Designing an antibody against Schistosoma dynein light chain

How can a binder grip a helical surface where acidic side chains lie among nonpolar and aromatic ones? Covering nonpolar atoms is favorable, but burying a charge without a partner is costly. An antibody Fv faces this problem on dynein light chain from Schistosoma.

Target sequence: MSYLNAVIKDSDMDRYMQEEALTVAADGMDKHGIDKDMASHLKQYFNLKYGRTWHCIVGKQFGSDVSYEEQGFLYFFLGDRSFLLFKSG

Starting design: VH: EVQLVQSGAEVKKPGSSVKVSCKASGGSFRYGTSSWVRQAPGQGLEWMGGILHLVVSENYAQKFQGRVTITADESTSTAYMELSSLRSEDTAVYYCARRVPPPFDPTNSWGQGTLVTVSS VL: NFMLTQPHSVSESPGKTVTISCTRSSGKLGNNSFYWYQQRPGSAPTTVIYRNDERPSGVPDRFSGSIDSSSNSASLTISGLKTEDEADYYCQSYDRKEYAEVFGGGTKLTVL

A model of the two together, with the target as the first chain:
């Protein structure tokens, strides 16, 4: 079983949404080896459940500055990856 | 459905420590959270702390900071809570609770409780 | 840090409807989810409402949850009261600032 370390860096989400996002992201990392596919996995889940339009960036090292809707921002580390999930559009 | 079975009742002296286990069966242990909640005789529920099973860091109620340690062992599907420097006021039933959010089978389960009696 | 205030006790007759309030003491409710737990005498708690208004599998639909932002409160409503509903009920939410779960003081429901 893979052991993952997770750190939430910044968010305006309800704790339930944060836990849900981390759970879905971990599932995506178990299923996919490519950052784009991990990003798509999380983005598609949130679009389906919370309505459009969500965006997700996955990588080892990146800077970002985005505008986002209320309850629509989560930045976290999971394993050796950074995840940026936000709703805009 | 997730079943949570806790370790048995304990009688402890002031100043000692207790470690309560909470073994999960059914459902996914890897995902979700375990929370520890205690209930003193005749009183309400009091949150002590919790662990998101994928997370390195745990969260503890300020009242228990420095005295409580919460851990999990994925290989045995068991969560643990250790409370040190016990006092008579720590006499309570200690519950574990577990939540798993979607997309997996959502669970909202409680263990049967573990009575810890601290007597001089 | 905030507190969740519940009435100490409520009572109502079988077949009737009761509502138990859970009021946040400071700051606005925001979008933090509320949970409701039932604890019968001598038993462990069980979850009857999660995420404000959702029921776990096996919980009767006569249990419902709601949020009222104008009164800064969450509510548990139990319709068609049965004698087995006699229990203590706790609300719970999350303090994002302190990374902590916060429980209400509990409400003893008596079904007369």
């Amino acid at each position: 079983m893979s052991y993952l370390n997770a750190v939430i860096k910044d968010s305006d989400m309800d704790r339930y949404m944060q836990e849900e996002a981390l759970t879905v992201a971990a599932d995506g990392m178990d299923k996919h080896g490519i950052d784009k596919d991990m990003a798509s996995h999380l983005k598609q889940y949130f679009n389906l459940k919370y309505g459009r339009t969500w965006h997700c960036i996955v990588g080892k090292q990146f800077g970002s500055d985005v505008s986002y809707e209320e309850q629509g921002f989560l930045y976290f580390f999971l394993g050796d990856r950074s995840f940026l999930l936000f709703k805009s559009g | 459905e997730v079943q949570l079975v806790q370790s048995g009742a304990e009688v402890k002296k002031p100043g000692s420590s207790v470690k309560v286990s909470c073994k999960a069966s059914g459902g996914s242990f890897r995902y979700g959270t375990s929370s520890w909640v205690r209930q003193a005789p005749g009183q309400g529920l009091e949150w002590m702390g919790g662990i998101l099973h994928l997370v390195v860091s745990e969260n503890y109620a300020q009242k228990f900071q420095g005295r409580v340690t919460i851990t999990a062992d994925e290989s045995t599907s068991t969560a643990y809570m250790e409370l040190s420097s016990l006092r008579s006021e720590d006499t309570a039933v200690y519950y574990c609770a577990r939540r798993v959010p979607p997309p997996f089978d959502p669970t909202n389960s409680w263990g049967q409780g573990t009575l810890v009696t601290v007597s001089s | 840090n905030f507190m969740l205030t519940q009435p100490h006790s409520v009572s109502e007759s079988p077949g009737k409807t009761v509502t138990i309030s859970c009021t946040r003491s400071s700051g606005k409710l925001g979008n933090n989810s509320f949970y409701w737990y039932q604890q019968r005498p001598g038993s462990a708690p069980t979850t009857v409402i999660y995420r404000n208004d959702e029921r776990p599998s096996g919980v009767p639909d006569r249990f419902s949850g709601s949020i009222d932002s104008s009164s800064n409160s969450a509510s548990l409503t139990i319709s068609g009261l049965k004698t087995e509903d006699e229990a203590d009920y706790y609300c719970q939410s999350y303090d994002r600032k302190e990374y902590a779960e916060v429980f209400g003081g509990g409400t003893k429901l008596t079904v007369l």

All structures and outcomes here are computed, not measured. Numbering is sequential along each chain. Each round modifies the current lead, initially the starting design.

Round 1. Does binding rise after heavy-chain P to F at position 101 and light-chain Y to E at position 94?

Prediction: Yes, it rises greatly, and this variant becomes the lead. F101 keeps proline's contacts with target Y16, E19 and E20 and also reaches T23, plausibly covering more helix. Light-chain E94 adds a hydrogen bond to target R15's backbone but sits near the like-charged D14. The pose shifts, and neither substitution can be credited alone.

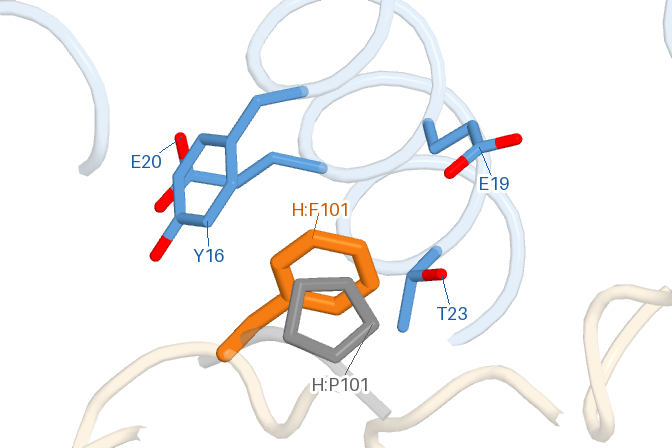
Heavy-chain P to F at position 101, old side chain gray and new orange, with target Y16, E19, E20 and T23 blue. Only one of the repeated predictions is pictured each time, with dashes for its possible hydrogen bonds; the discussion ignores those that don't recur across predictions.

Round 2. Is binding better or worse with light-chain N to L at position 31, R to D at 51, E to R at 94 and D to G at 95?

Prediction: Worse; binding drops, and the lead stays. In a shifted pose, light-chain L31 nestles against target M17, Y50, W54 and Q71. Position 51 trades a salt bridge with target D14 for one with K49, and position 94 leaves target R15. The new packing apparently cannot offset the losses.

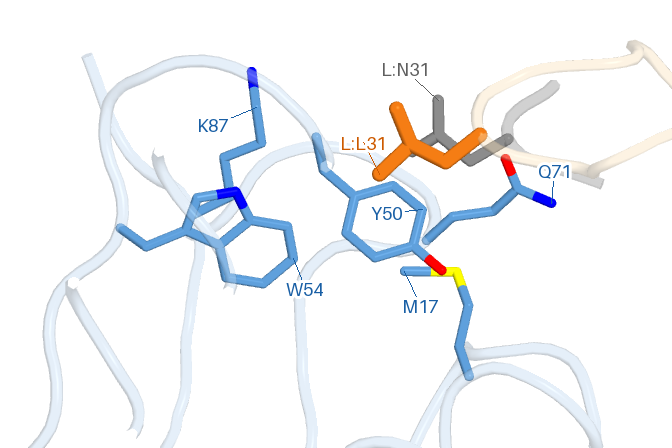
Light-chain N to L at position 31 with target M17, Y50, W54 and Q71, the old binder overlaid on the new pose.

Round 3. With heavy-chain Y to K at position 31 and L to F at 52, would the antibody lose grip?

Prediction: Yes, its grip would loosen sharply. Lysine replaces tyrosine's hydrogen bond to target D27 with a salt bridge, while heavy-chain R30 loses its bridge to target D30. F52 touches target E19 and L22, as leucine does. The missing tyrosine ring or the added bulk could be responsible.

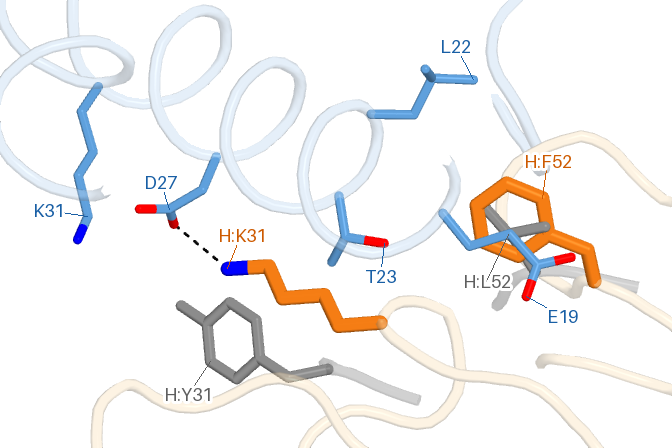
Heavy-chain Y to K at position 31 and L to F at 52, with target E19, L22, T23 and D27.

Round 4. How would heavy-chain H to Q at position 53 and F to V at 101, plus light-chain N to D at 31 and E to F at 94, change the interaction?

Prediction: They would weaken it greatly. The smaller V101 misses target E19, and Q53 loses a glancing contact with target Y3. Light-chain positions 31 and 94 give up hydrogen bonds to the backbones of target D12 and R15, respectively.

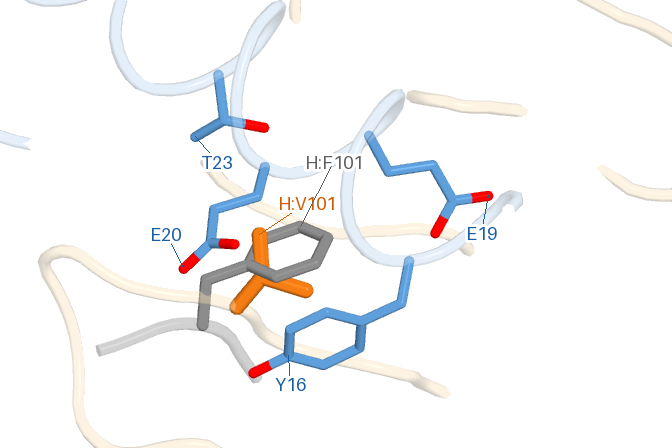
Heavy-chain F to V at position 101, with target Y16, E19, E20 and T23.

Round 5. Does binding rise after heavy-chain V to D at position 56, plus light-chain N to D at 31, E to F at 94 and Y to F at 99?

Prediction: No, it falls steeply, and no reliable pose emerges. In the lead, heavy-chain V56 lies against target Y3, L4 and N5 and forms backbone hydrogen bonds with L4 and A6. Aspartate may suit this strand-like pairing poorly, though the new contacts are unknown.

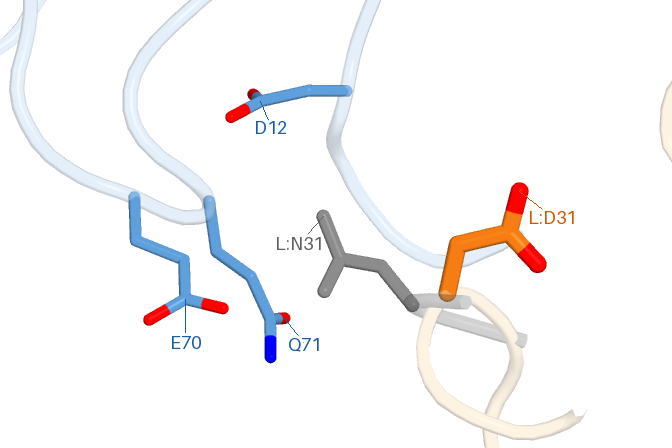
Light-chain N to D at position 31, overlaid on the earlier pose, with target D12, E70 and Q71.

Round 6. Is binding better or worse with heavy-chain R to N at position 30, Y to H at 31, V to Q at 56 and P to L at 102?

Prediction: Far worse, and the antibody cannot be placed with confidence. In the lead, heavy-chain R30 pairs with target D27 and D30, while heavy-chain Y31, V56 and P102 touch target T23, L4 and K49, respectively. Disturbing them together may remove too much support.

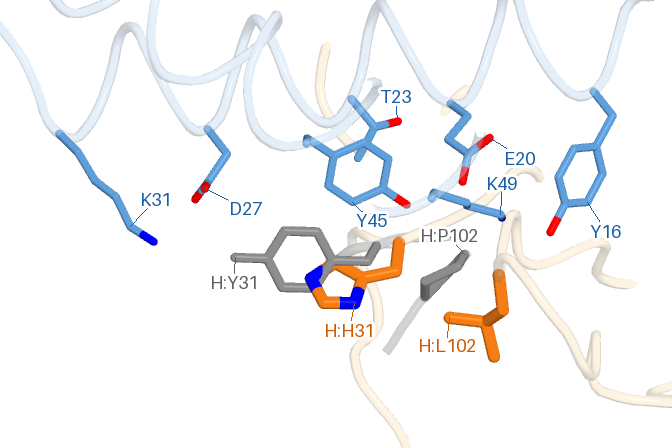
Heavy-chain Y to H at position 31 and P to L at 102, overlaid on the earlier pose, with target T23, D27 and K49.

Round 7. With light-chain S to G at position 33 and Y to R at 35, would the antibody lose grip?

Prediction: Yes, its grip would loosen greatly. Glycine lacks the hydroxyl that bonds to target D14, and position 35 only grazes target Y16 either way. The pose shifts and heavy-chain V56 loses its backbone bond to target L4, suggesting effects across the interface.

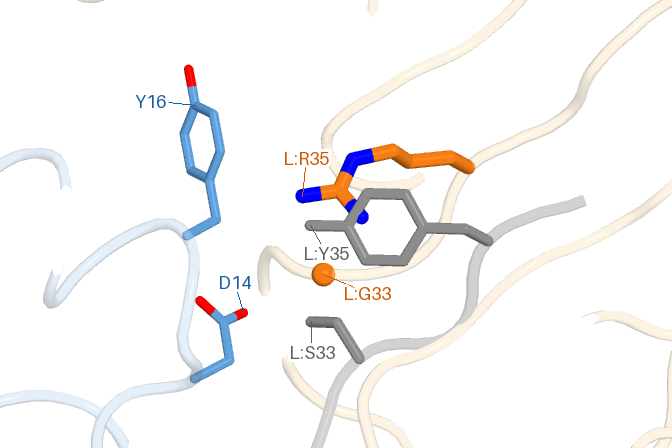
Light-chain S to G at position 33 and Y to R at 35, with target D14 and Y16.

Round 8. How would heavy-chain R to S at position 30, V to I at 100 and F to P at 104, plus light-chain E to D at 94, change the interaction?

Prediction: They would strengthen it, and all four carry forward. The shorter light-chain D94 forms a salt bridge with target R15 and no longer crowds D14's charge. The backbone of heavy-chain I100 bonds to target Y16. These gains may outweigh the salt bridges lost at position 30. Position 104 has no lasting contact before or after.

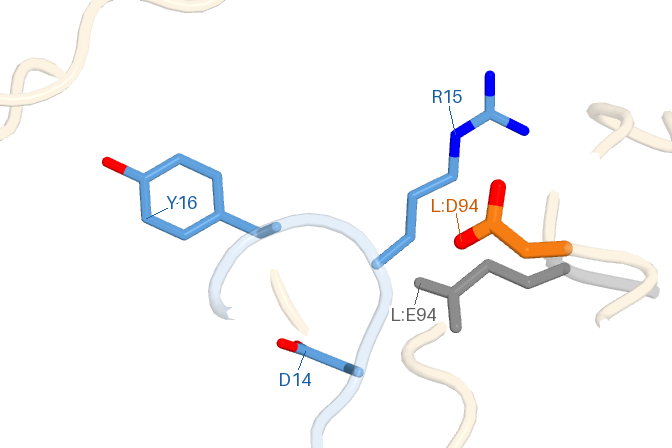
Light-chain E to D at position 94, with target D14, R15 and Y16.

Round 9. Does binding rise after heavy-chain Y to K at position 31 and light-chain Y to F at 99?

Prediction: No, it falls far below the new lead. The lysine pairs with target D27 but leaves V24 and approaches the target's own positive K31. Light-chain F99 lacks the hydroxyl that bonds to target E19 and also loses a backbone bond to R15. Either substitution could be costly.

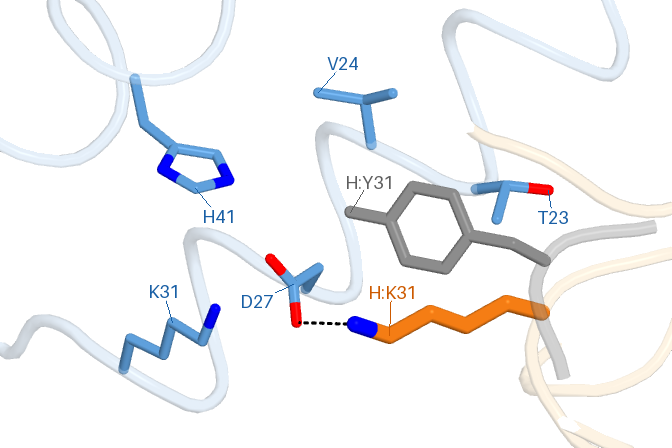
Heavy-chain Y to K at position 31, with target T23, V24, D27 and K31.

Round 10. Is binding better or worse with heavy-chain T to R at position 33 and R to S at 99?

Prediction: Worse; binding drops. Where threonine only brushes target E19, R33 forms a salt bridge, but nearby target R15 may repel it. Heavy-chain S99 largely gives up arginine's packing against target Y16.

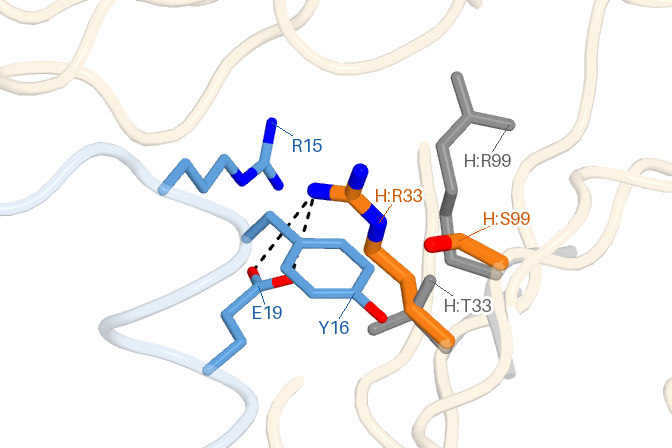
Heavy-chain T to R at position 33 and R to S at 99, with target R15, Y16 and E19.

Round 11. With heavy-chain I to L at position 100 and F to L at 101, plus light-chain Y to M at 35 and A to L at 100, would the antibody lose grip?

Prediction: Yes, its grip would loosen substantially. Heavy-chain L101 no longer reaches target E20 or T23. The backbone bonds from heavy-chain position 100 to target Y16 and light-chain position 100 to target R15 disappear, and light-chain M35 makes no stable contact. Nonpolar character alone seems insufficient without matching shape.

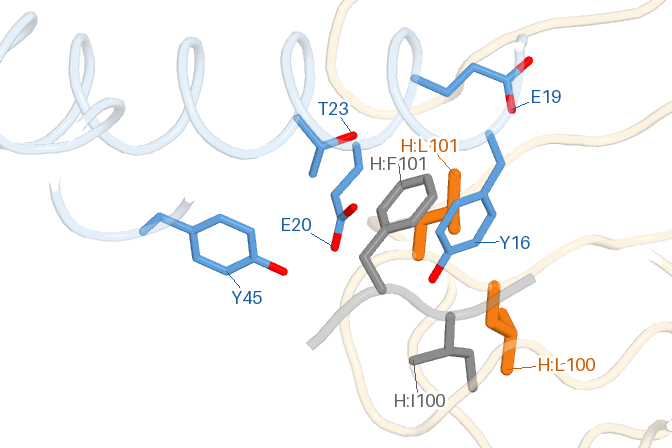
Heavy-chain I to L at position 100 and F to L at 101, with target Y16, E19, E20 and T23.

Round 12. How would heavy-chain Y to D at position 31 and F to E at 101, plus light-chain R to K at 96 and Y to F at 99, change the interaction?

Prediction: They would weaken it severely, leaving no dependable pose. Acids replace two rings that, in the lead, rest against target D27, E19 and E20. Repulsion and lost packing are plausible causes.

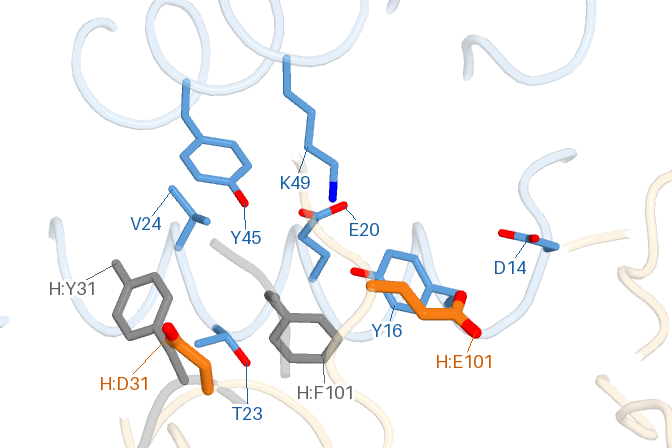
Heavy-chain Y to D at position 31 and F to E at 101, overlaid on the earlier pose, with target Y16, E20, T23 and V24.

Round 13. Does binding rise when the current lead receives heavy-chain Y to K at position 31 and L to F at 52?

Prediction: No, it falls sharply, as in round 3. This time the lysine retains only target T23, losing tyrosine's contacts with V24 and D27. F52 keeps the same partners, but neighboring heavy-chain L54 slips from target T23 and D27 to L22.

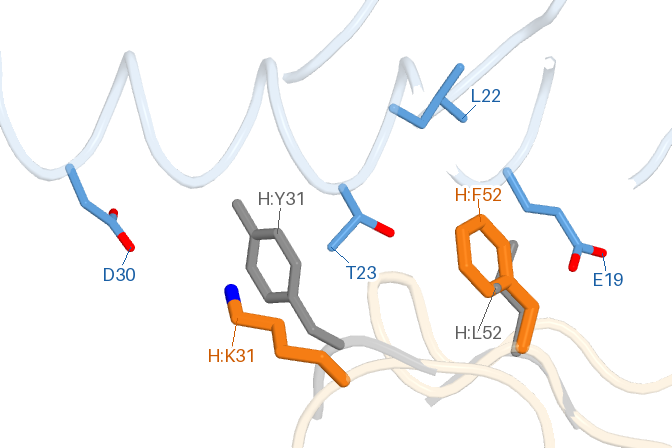
Heavy-chain Y to K at position 31 and L to F at 52 with target E19, L22 and T23, the old binder overlaid on the new pose.

Round 14. Is binding better or worse with heavy-chain T to R at position 33 and L to F at 52?

Prediction: Worse; binding drops. R33 again pairs with target E19 beside the positive R15, and F52 still touches target E19 and L22. Heavy-chain Y31, though unchanged, loses target V24 and D27, perhaps displaced by the larger side chains.

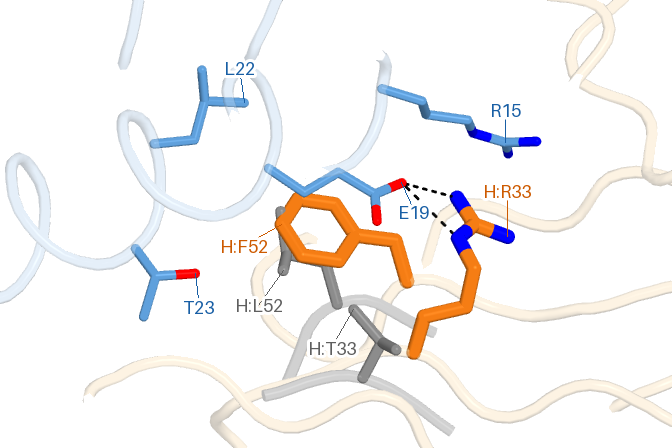
Heavy-chain T to R at position 33 and L to F at 52, with target R15, E19 and L22.

Round 15. With heavy-chain L to F at position 52 and light-chain Y to F at 99, would the antibody lose grip?

Prediction: Yes, its grip would loosen greatly. Light-chain F99 loses tyrosine's hydrogen bonds to target R15 and E19. Heavy-chain F52 gains no partners, while heavy-chain Y31 again leaves target V24 and D27. Losses on both chains probably contribute.

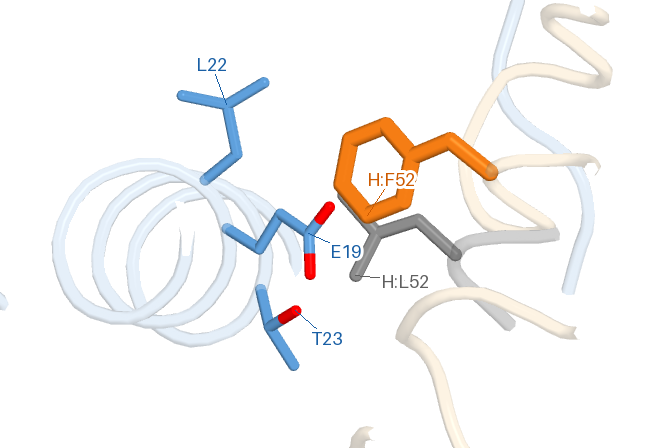
Heavy-chain L to F at position 52, with target E19, L22 and T23.

Round 16. How would heavy-chain F to K at position 101 and P to E at 104 change the interaction?

Prediction: They would weaken it greatly. In a shifted pose, K101 forms a salt bridge with target E19 but abandons E20 and T23. Position 104 still finds no steady partner. The charge pair appears a poor exchange for the ring's broad contact.

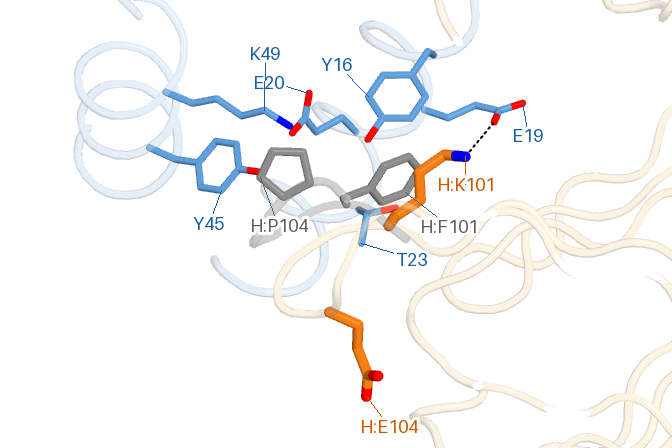
Heavy-chain F to K at position 101 and P to E at 104, with target Y16, E19, E20 and T23.

The best design overall comes from round 8, retains both round 1 substitutions, and is predicted to bind far better than the start.

Final design: VH: EVQLVQSGAEVKKPGSSVKVSCKASGGSFSYGTSSWVRQAPGQGLEWMGGILHLVVSENYAQKFQGRVTITADESTSTAYMELSSLRSEDTAVYYCARRIFPPPDPTNSWGQGTLVTVSS VL: NFMLTQPHSVSESPGKTVTISCTRSSGKLGNNSFYWYQQRPGSAPTTVIYRNDERPSGVPDRFSGSIDSSSNSASLTISGLKTEDEADYYCQSDDRKEYAEVFGGGTKLTVL

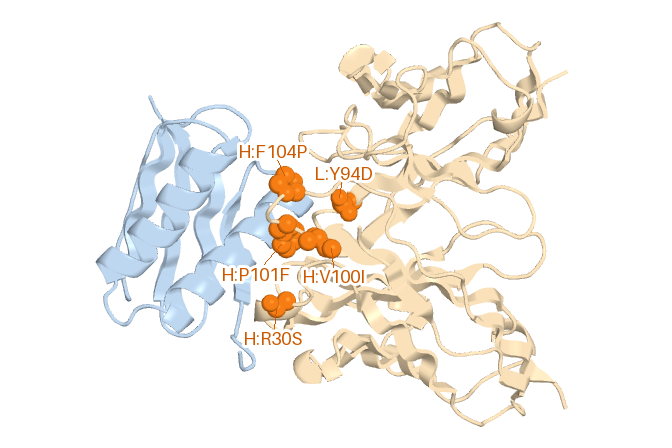
The whole final complex, target pale blue and binder pale orange, with side chains that differ from the start as orange spheres.

What does this target want? Because substitutions always come in groups here, preferences at single positions are inferences. On the heavy chain, the predictions favor aromatic rings along the helix: F101 across target Y16, E19, E20 and T23, and Y31 across target T23, V24 and D27. Aliphatic L52, L54 and V55 cover target L22 and its neighbors, while heavy-chain V56 meets target Y3.

On the light chain, they favor well-placed polar partners: N31 for target D12's backbone, S33 and R51 for target D14, a short acid at 94 for target R15, and Y99's hydroxyl for target E19. They disfavor removing those hydroxyls, charging heavy-chain positions 31 or 101, shrinking 101, enlarging 52, or placing arginine at heavy-chain 33. A new salt bridge is not expected to help when it costs broad packing or sits beside a like charge.